Reading the interface between a minibinder and a GIY-YIG domain protein

An isoleucine on one helix of the target sits among other nonpolar side chains, with charged and polar residues close by. This patch belongs to a GIY-YIG domain-containing protein from Cytophagales, and the design facing it is an 81-residue helical minibinder. Every structure and binding effect described here is computed, not measured.

Target sequence: MHFHVYILTNTARTVLYIGVTNNLERRLNEHSQGLGEAGKFTGRYQCNLLVYFESSPDALQAITREKQLKKWGRAKKASLINEFNPAWEPIDLHTWQG

Starting binder: QLTKIERALRRGFEKYERLRERGESALFLRAFPSHLLPFLSRAAPIIESIEDDDDVDLFIDSFIRLAVEGAQDVAEAAAAQ

Predicted complex (target, then binder):
Amino acid sequence: MHFHVYILTNTARTVLYIGVTNNLERRLNEHSQGLGEAGKFTGRYQCNLLVYFESSPDALQAITREKQLKKWGRAKKASLINEFNPAWEPIDLHTWQG
Amino acid sequence: QLTKIERALRRGFEKYERLRERGESALFLRAFPSHLLPFLSRAAPIIESIEDDDDVDLFIDSFIRLAVEGAQDVAEAAAAQ
């Protein structure tokens, strides 16, 4: 079982949303459909473009990482994304070559 | 020590139960205990080191959400049979 910490953004790349999940594809579908409390935010603000993710086999490590990222200011989050996905292109989980 | 973690879990579960009573909370309750105990024994020192109660609650909220997702996986697998 794998856990994923991920970052979503809007078209303008002005909003960043941090999340953690054990099923990234299902969670992204929920965000795009506006389901659940978190999905209501990302659906309302069109914040559903995946621009970063990392994976861990350990739930505790993933939660700790999510909390760490949420405390970062925007500049630090942007630096992480710039290193991982410099073009800030929406990630397609089926074709991504990280 | 357990009191801090216990209070945060109670707050998180109460919030979740209000939301889930309109949903599929029964499947969550069946799967949840199998995910909780191993996590807590490993997480307790980390949670106890967090001084801000709001940060403790945020940590626990993420755990509850992952446990709910685990229950969803079990339910989806059962429905696919």

Each trial makes substitutions in the parent sequence, meaning the best binder so far.

1. Would you expect leucine 19 to lysine, together with aspartate 73 to isoleucine, to help this binder engage the target? No, the pair is predicted to hinder engagement severely. In the parent sequence, Leu19 on helix 1 grazes target Glu37, while Asp73 on helix 3 hydrogen-bonds to target Asn22 and forms a salt bridge with target Arg26. The variant has no reliable modelled placement, and neither substitution can be blamed alone.

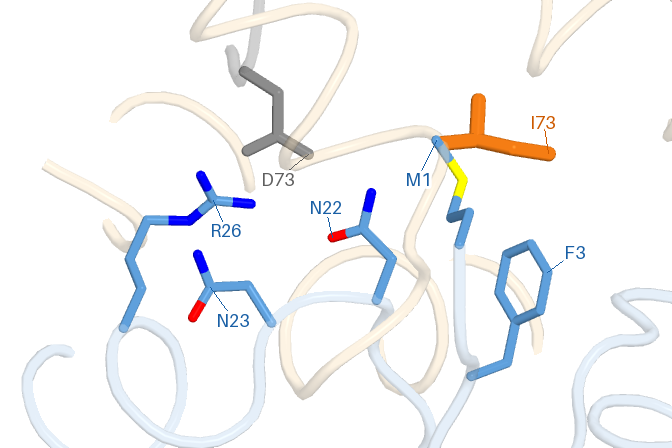
Aspartate 73 to isoleucine, overlaid on the parent pose, with the old side chain gray, the new one orange, and target residues including Asn22 and Arg26 blue. Throughout, dashed lines are the polar contacts of just the one model drawn; the text counts only contacts that most of the models share.

2. Is leucine 66 to glutamine deleterious to binding? Yes, the prediction is strongly unfavorable. From helix 3, Leu66 nestles against target Phe3, Val20, Thr21 and Ile63. Glutamine brings a polar amide to this mostly nonpolar patch, and the cost of burying it may be why no convincing complex emerges.

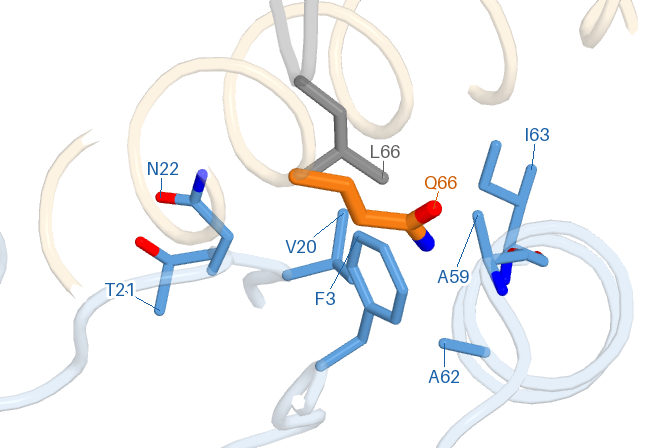
Leucine 66 to glutamine, overlaid on the parent pose, with target Phe3, Val20, Thr21 and Ile63.

3. Could glutamine 72 to valine weaken the interaction? Yes, it is expected to weaken it greatly. Gln72 on helix 3 only brushes target Arg26, so its contacts do not explain why the binder's position becomes uncertain. Valine's modest helix-forming tendency could contribute.

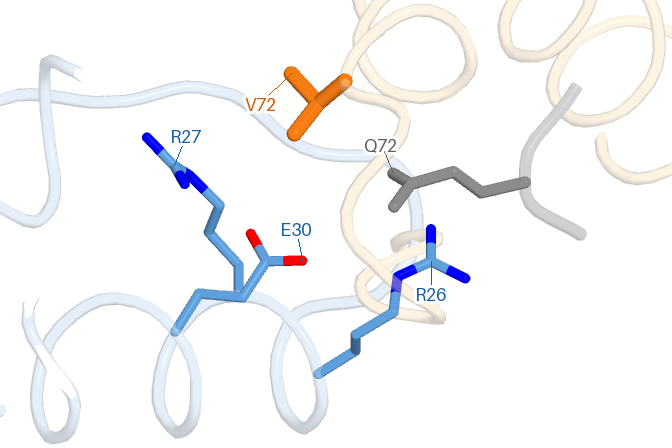
Glutamine 72 to valine, overlaid on the parent pose, with target Arg26, Arg27 and Glu30.

4. Would you expect isoleucine 50 to leucine to help? No, predicted engagement seems unaffected, and the parent sequence stays. This binder loop position makes no lasting target contact with either side chain, and the two are alike in size and chemistry.

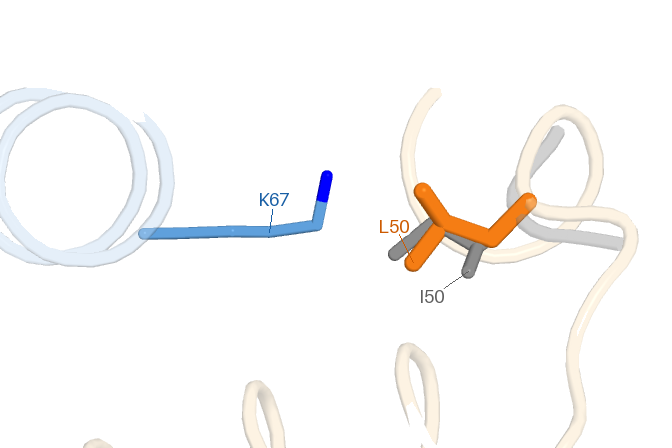
Isoleucine 50 to leucine, with target Lys67.

5. Is arginine 42 to asparagine deleterious to binding? Yes, the computed penalty is large. Arg42 on helix 2 pairs its charge with target Asp58 and rests against target Leu60. Short, neutral asparagine can probably fill neither role, and the variant cannot be placed with confidence.

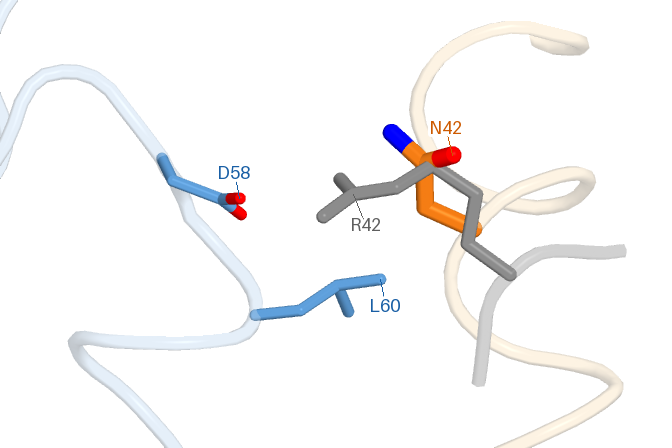
Arginine 42 to asparagine, with target Asp58 and Leu60.

6. Could serine 62 to lysine, with glutamine 72 to tryptophan, weaken the interaction? Yes, the modelled interaction is far weaker. On helix 3, Ser62 fits against target Ile63 and hydrogen-bonds to target Glu66, while Gln72 skims target Arg26. Both replacements are bulkier, so crowding may explain the lack of a dependable pose, but their effects cannot be separated.

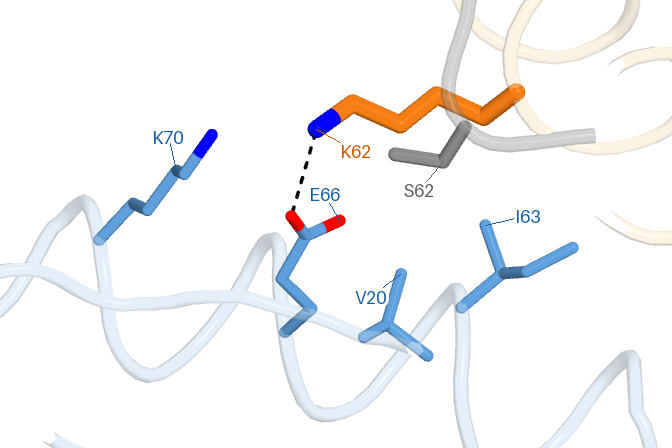
Serine 62 to lysine, with target Val20, Ile63, Glu66 and Lys70.

7. Would you expect phenylalanine 39 to isoleucine, with leucine 66 to alanine, to help? No, they are predicted to hinder engagement badly. Phe39 on helix 2 covers target Leu60 and Ile63, and binder Leu66 bridges from that isoleucine to the target's strands. Shrinking both plausibly leaves the nonpolar surface underfilled, though either could account for the unresolved complex.

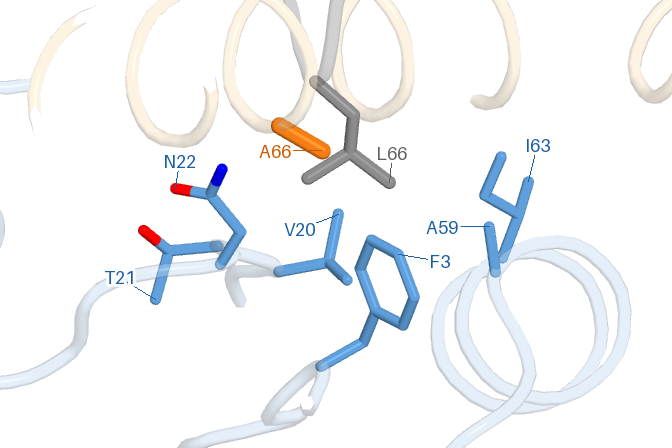
Leucine 66 to alanine, overlaid on the parent pose, with target Phe3, Val20, Thr21 and Ile63.

8. Is phenylalanine 39 to leucine, with leucine 58 to serine, deleterious to binding? No, the pair is predicted to be highly advantageous, and both enter the parent sequence. Leu39 gives up the ring's packing on target Leu60 and Ile63 and just reaches target Ala59. On helix 3, where Leu58 had no consistent partner, Ser58 gains hydrogen bonds to target Lys67, including through the backbone. Elsewhere, binder Gln72 settles onto target Arg26, while binder Ala43 eases off target Leu60. The new hydrogen bonding is an attractive explanation, but the credit belongs to the pair.

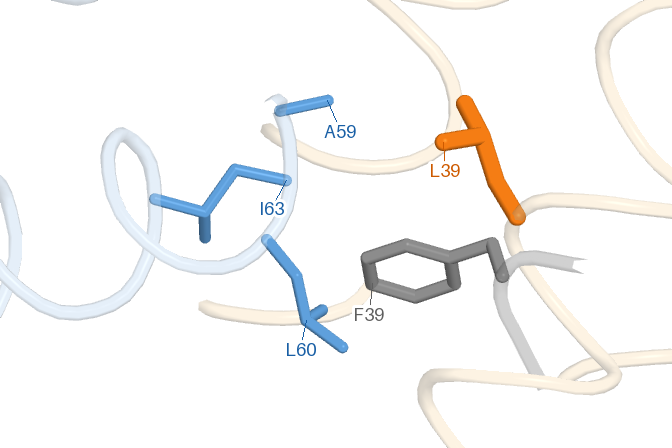
Phenylalanine 39 to leucine, with target Ala59, Leu60 and Ile63.

9. Could leucine 66 to tyrosine weaken the interaction? Yes, a large loss is predicted. The space that leucine occupies among target Phe3, Val20, Thr21 and Ile63 probably cannot take a rigid, hydroxyl-tipped ring, and no trustworthy arrangement is found.

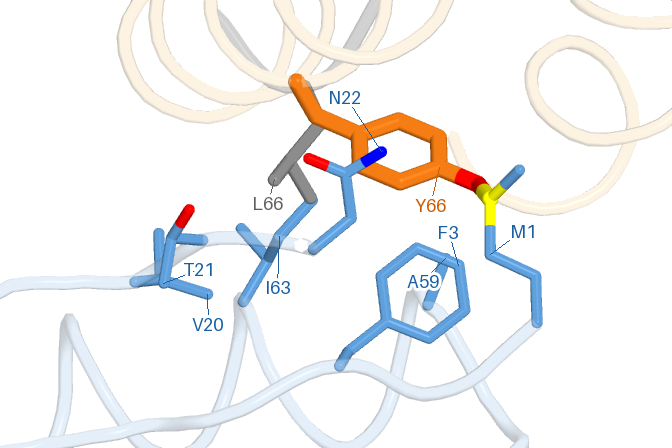
Leucine 66 to tyrosine, with target Phe3, Val20, Thr21 and Ile63.

10. Would you expect glutamate 69 to lysine to help? No, computed engagement falls sharply. Glu69 on helix 3 lies against target Thr21 and hydrogen-bonds to it, with further bonds involving backbone atoms to target Asn22 and Arg26. Lysine trades this network for a salt bridge to target Glu30. Binder Leu66 also loses target Phe3, and binder Gln72 and Glu76 lose their hold on target Arg26. The new charge pair apparently cannot repay those losses.

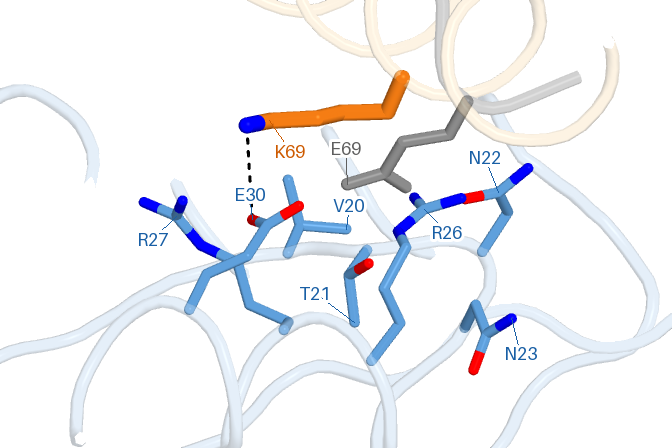
Glutamate 69 to lysine, with target Thr21, Asn22, Arg26 and Glu30.

11. Is serine 62 to tryptophan deleterious to binding? Yes, severely so in the prediction. Binder Ser62 now hydrogen-bonds to target Glu66 and Lys67 while tucked against target Ile63. Tryptophan leaves the docking uncertain, which, alongside the earlier lysine variant, suggests little room here.

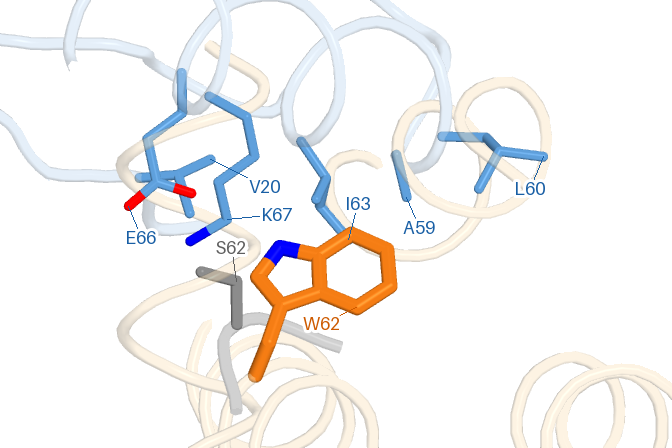
Serine 62 to tryptophan, overlaid on the parent pose, with target Ile63, Glu66 and Lys67.

12. Could serine 58 to phenylalanine weaken the interaction? Yes, it is expected to weaken it greatly. The ring leans on target Lys67, but serine's hydrogen bonds to that residue vanish. Leucine made none either, so a small polar side chain seems to suit this lysine better than a nonpolar one.

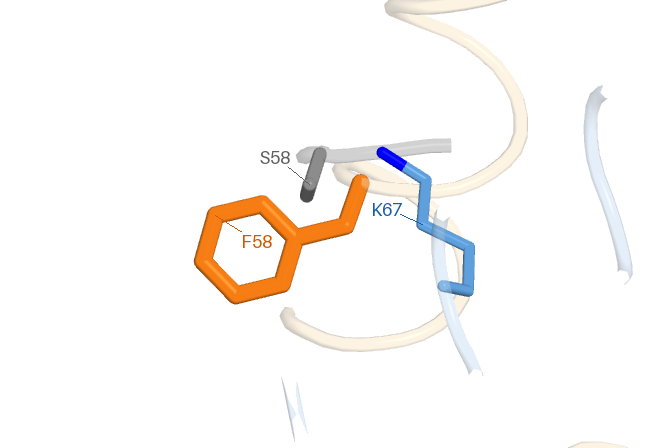
Serine 58 to phenylalanine, with target Lys67.

13. Would you expect alanine 43 to serine to help? No, it is predicted to hinder engagement. Either side chain on helix 2 only grazes target Leu60. The variant even adds packing, from binder Leu19 to target Glu37 and from binder Leu39 to target Ala59 and Leu60, so the contacts do not explain the decline. A hydroxyl may be unwelcome in these nonpolar surroundings.

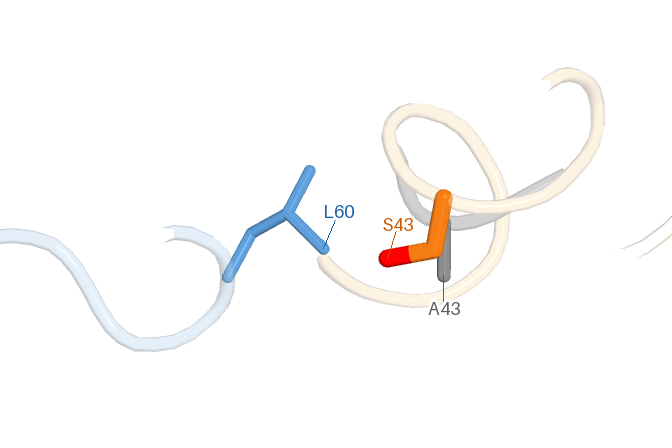
Alanine 43 to serine, with target Leu60.

14. Is lysine 15 to alanine deleterious to binding? No, it is computed to be advantageous and joins the parent sequence. Lys15 on helix 1 scarcely reaches target Glu37, and alanine has no persistent target contact, although binder Ala43 regains its packing on target Leu60. The benefit is probably indirect, perhaps through alanine's preference for helices.

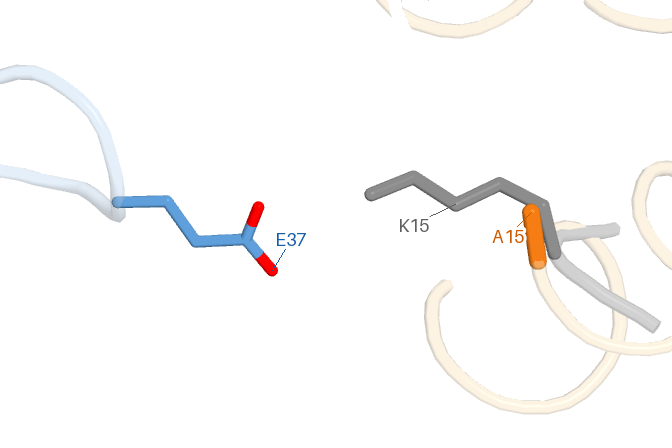
Lysine 15 to alanine, with target Glu37.

15. Could leucine 66 to tryptophan weaken the interaction? Yes, predicted binding drops steeply. Leucine's fit against target Phe3, Val20, Thr21 and Ile63 gives way to an ill-defined complex. Taken with the glutamine, alanine and tyrosine variants, this suggests that the patch selects for size and shape as well as nonpolar character.

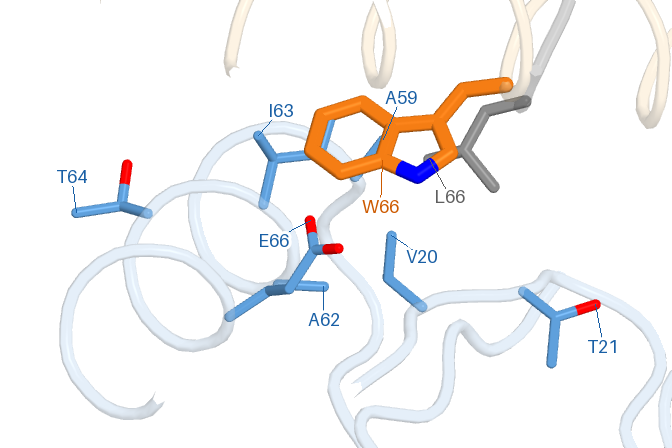
Leucine 66 to tryptophan, overlaid on the parent pose, with target Val20, Thr21, Ala59 and Ile63.

16. Would you expect arginine 65 to leucine to help? Yes, it is predicted to help, and it is carried forward. Arg65 on helix 3 forms a salt bridge with target Glu66 but sits near the like charge of target Arg27. Leucine instead packs against target Val20 and Arg27. Binder Glu69 also gains packing on target Asn22 while losing its backbone hydrogen bond with target Arg26. Less repulsion and more nonpolar contact plausibly outweigh the lost bonds.

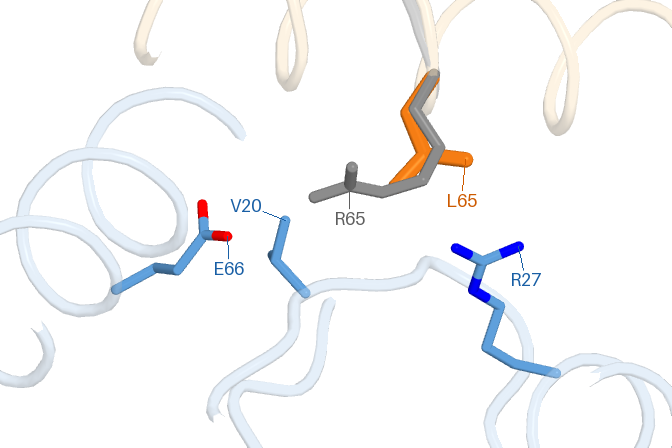
Arginine 65 to leucine, with target Val20, Arg27 and Glu66.

17. Is aspartate 73 to tyrosine deleterious to binding? No, it is predicted to be about neutral, and the parent sequence keeps aspartate. Tyrosine exchanges the hydrogen bond to target Asn22 and the salt bridge to target Arg26 for contact with target Met1. Binder Leu39 gains packing on target Ala59, binder Glu69 adds a backbone hydrogen bond with target Asn22, and binder Leu65 loses target Val20. These shifts seem to balance, so aspartate's lost bonds alone may not explain the first trial.

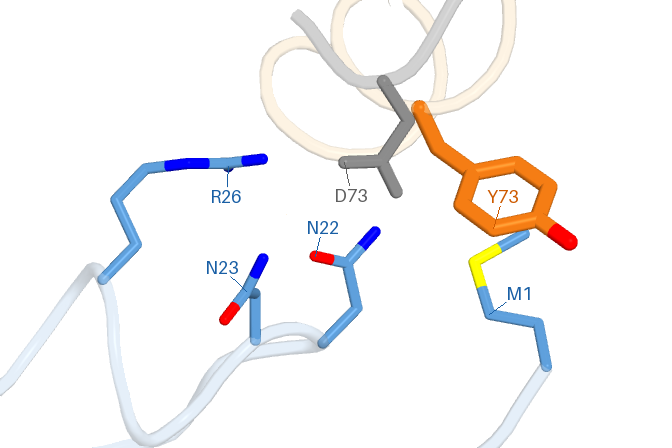
Aspartate 73 to tyrosine, with target Met1, Asn22 and Arg26.

The best design combines lysine 15 to alanine, phenylalanine 39 to leucine, leucine 58 to serine and arginine 65 to leucine. It ranks far above the starting binder, with a confidently predicted interface.

Final binder: QLTKIERALRRGFEAYERLRERGESALFLRAFPSHLLPLLSRAAPIIESIEDDDDVDSFIDSFILLAVEGAQDVAEAAAAQ

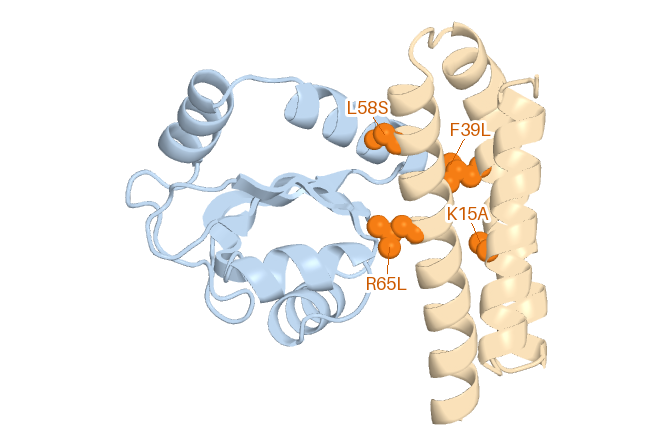
The final complex, with the target pale blue, the binder pale orange, and side chains that differ from the start as orange spheres.

The predictions favor a binder that covers the target's nonpolar center closely. Binder Leu39, Ala43, Ile46 and Phe63 gather around target Leu60, while binder Phe59 and Phe63 meet target Ile63. Position 66 favors leucine, which in the final design touches target Phe3, Thr21, Ala59 and Ile63. At position 65, beside target Val20 and Arg27, leucine is preferred to positively charged arginine.

Around that center, the predictions favor matched polar partners: binder Arg42 for target Asp58, small serines at 58 and 62 for target Lys67 (and target Glu66, from 62), and binder Glu69 for target Thr21 and Asn22. Binder Asp55 and Glu76 add salt bridges to target Lys71 and Arg26 respectively, though neither is varied here. Glutamine suits position 72, position 73 accepts aspartate or tyrosine, and alanine is preferred to lysine at the outlying position 15. The predictions argue against polar or aromatic replacements at 66, bulk at 58 or 62, charge reversal at 69, a short neutral residue at 42, serine at 43 and valine at 72.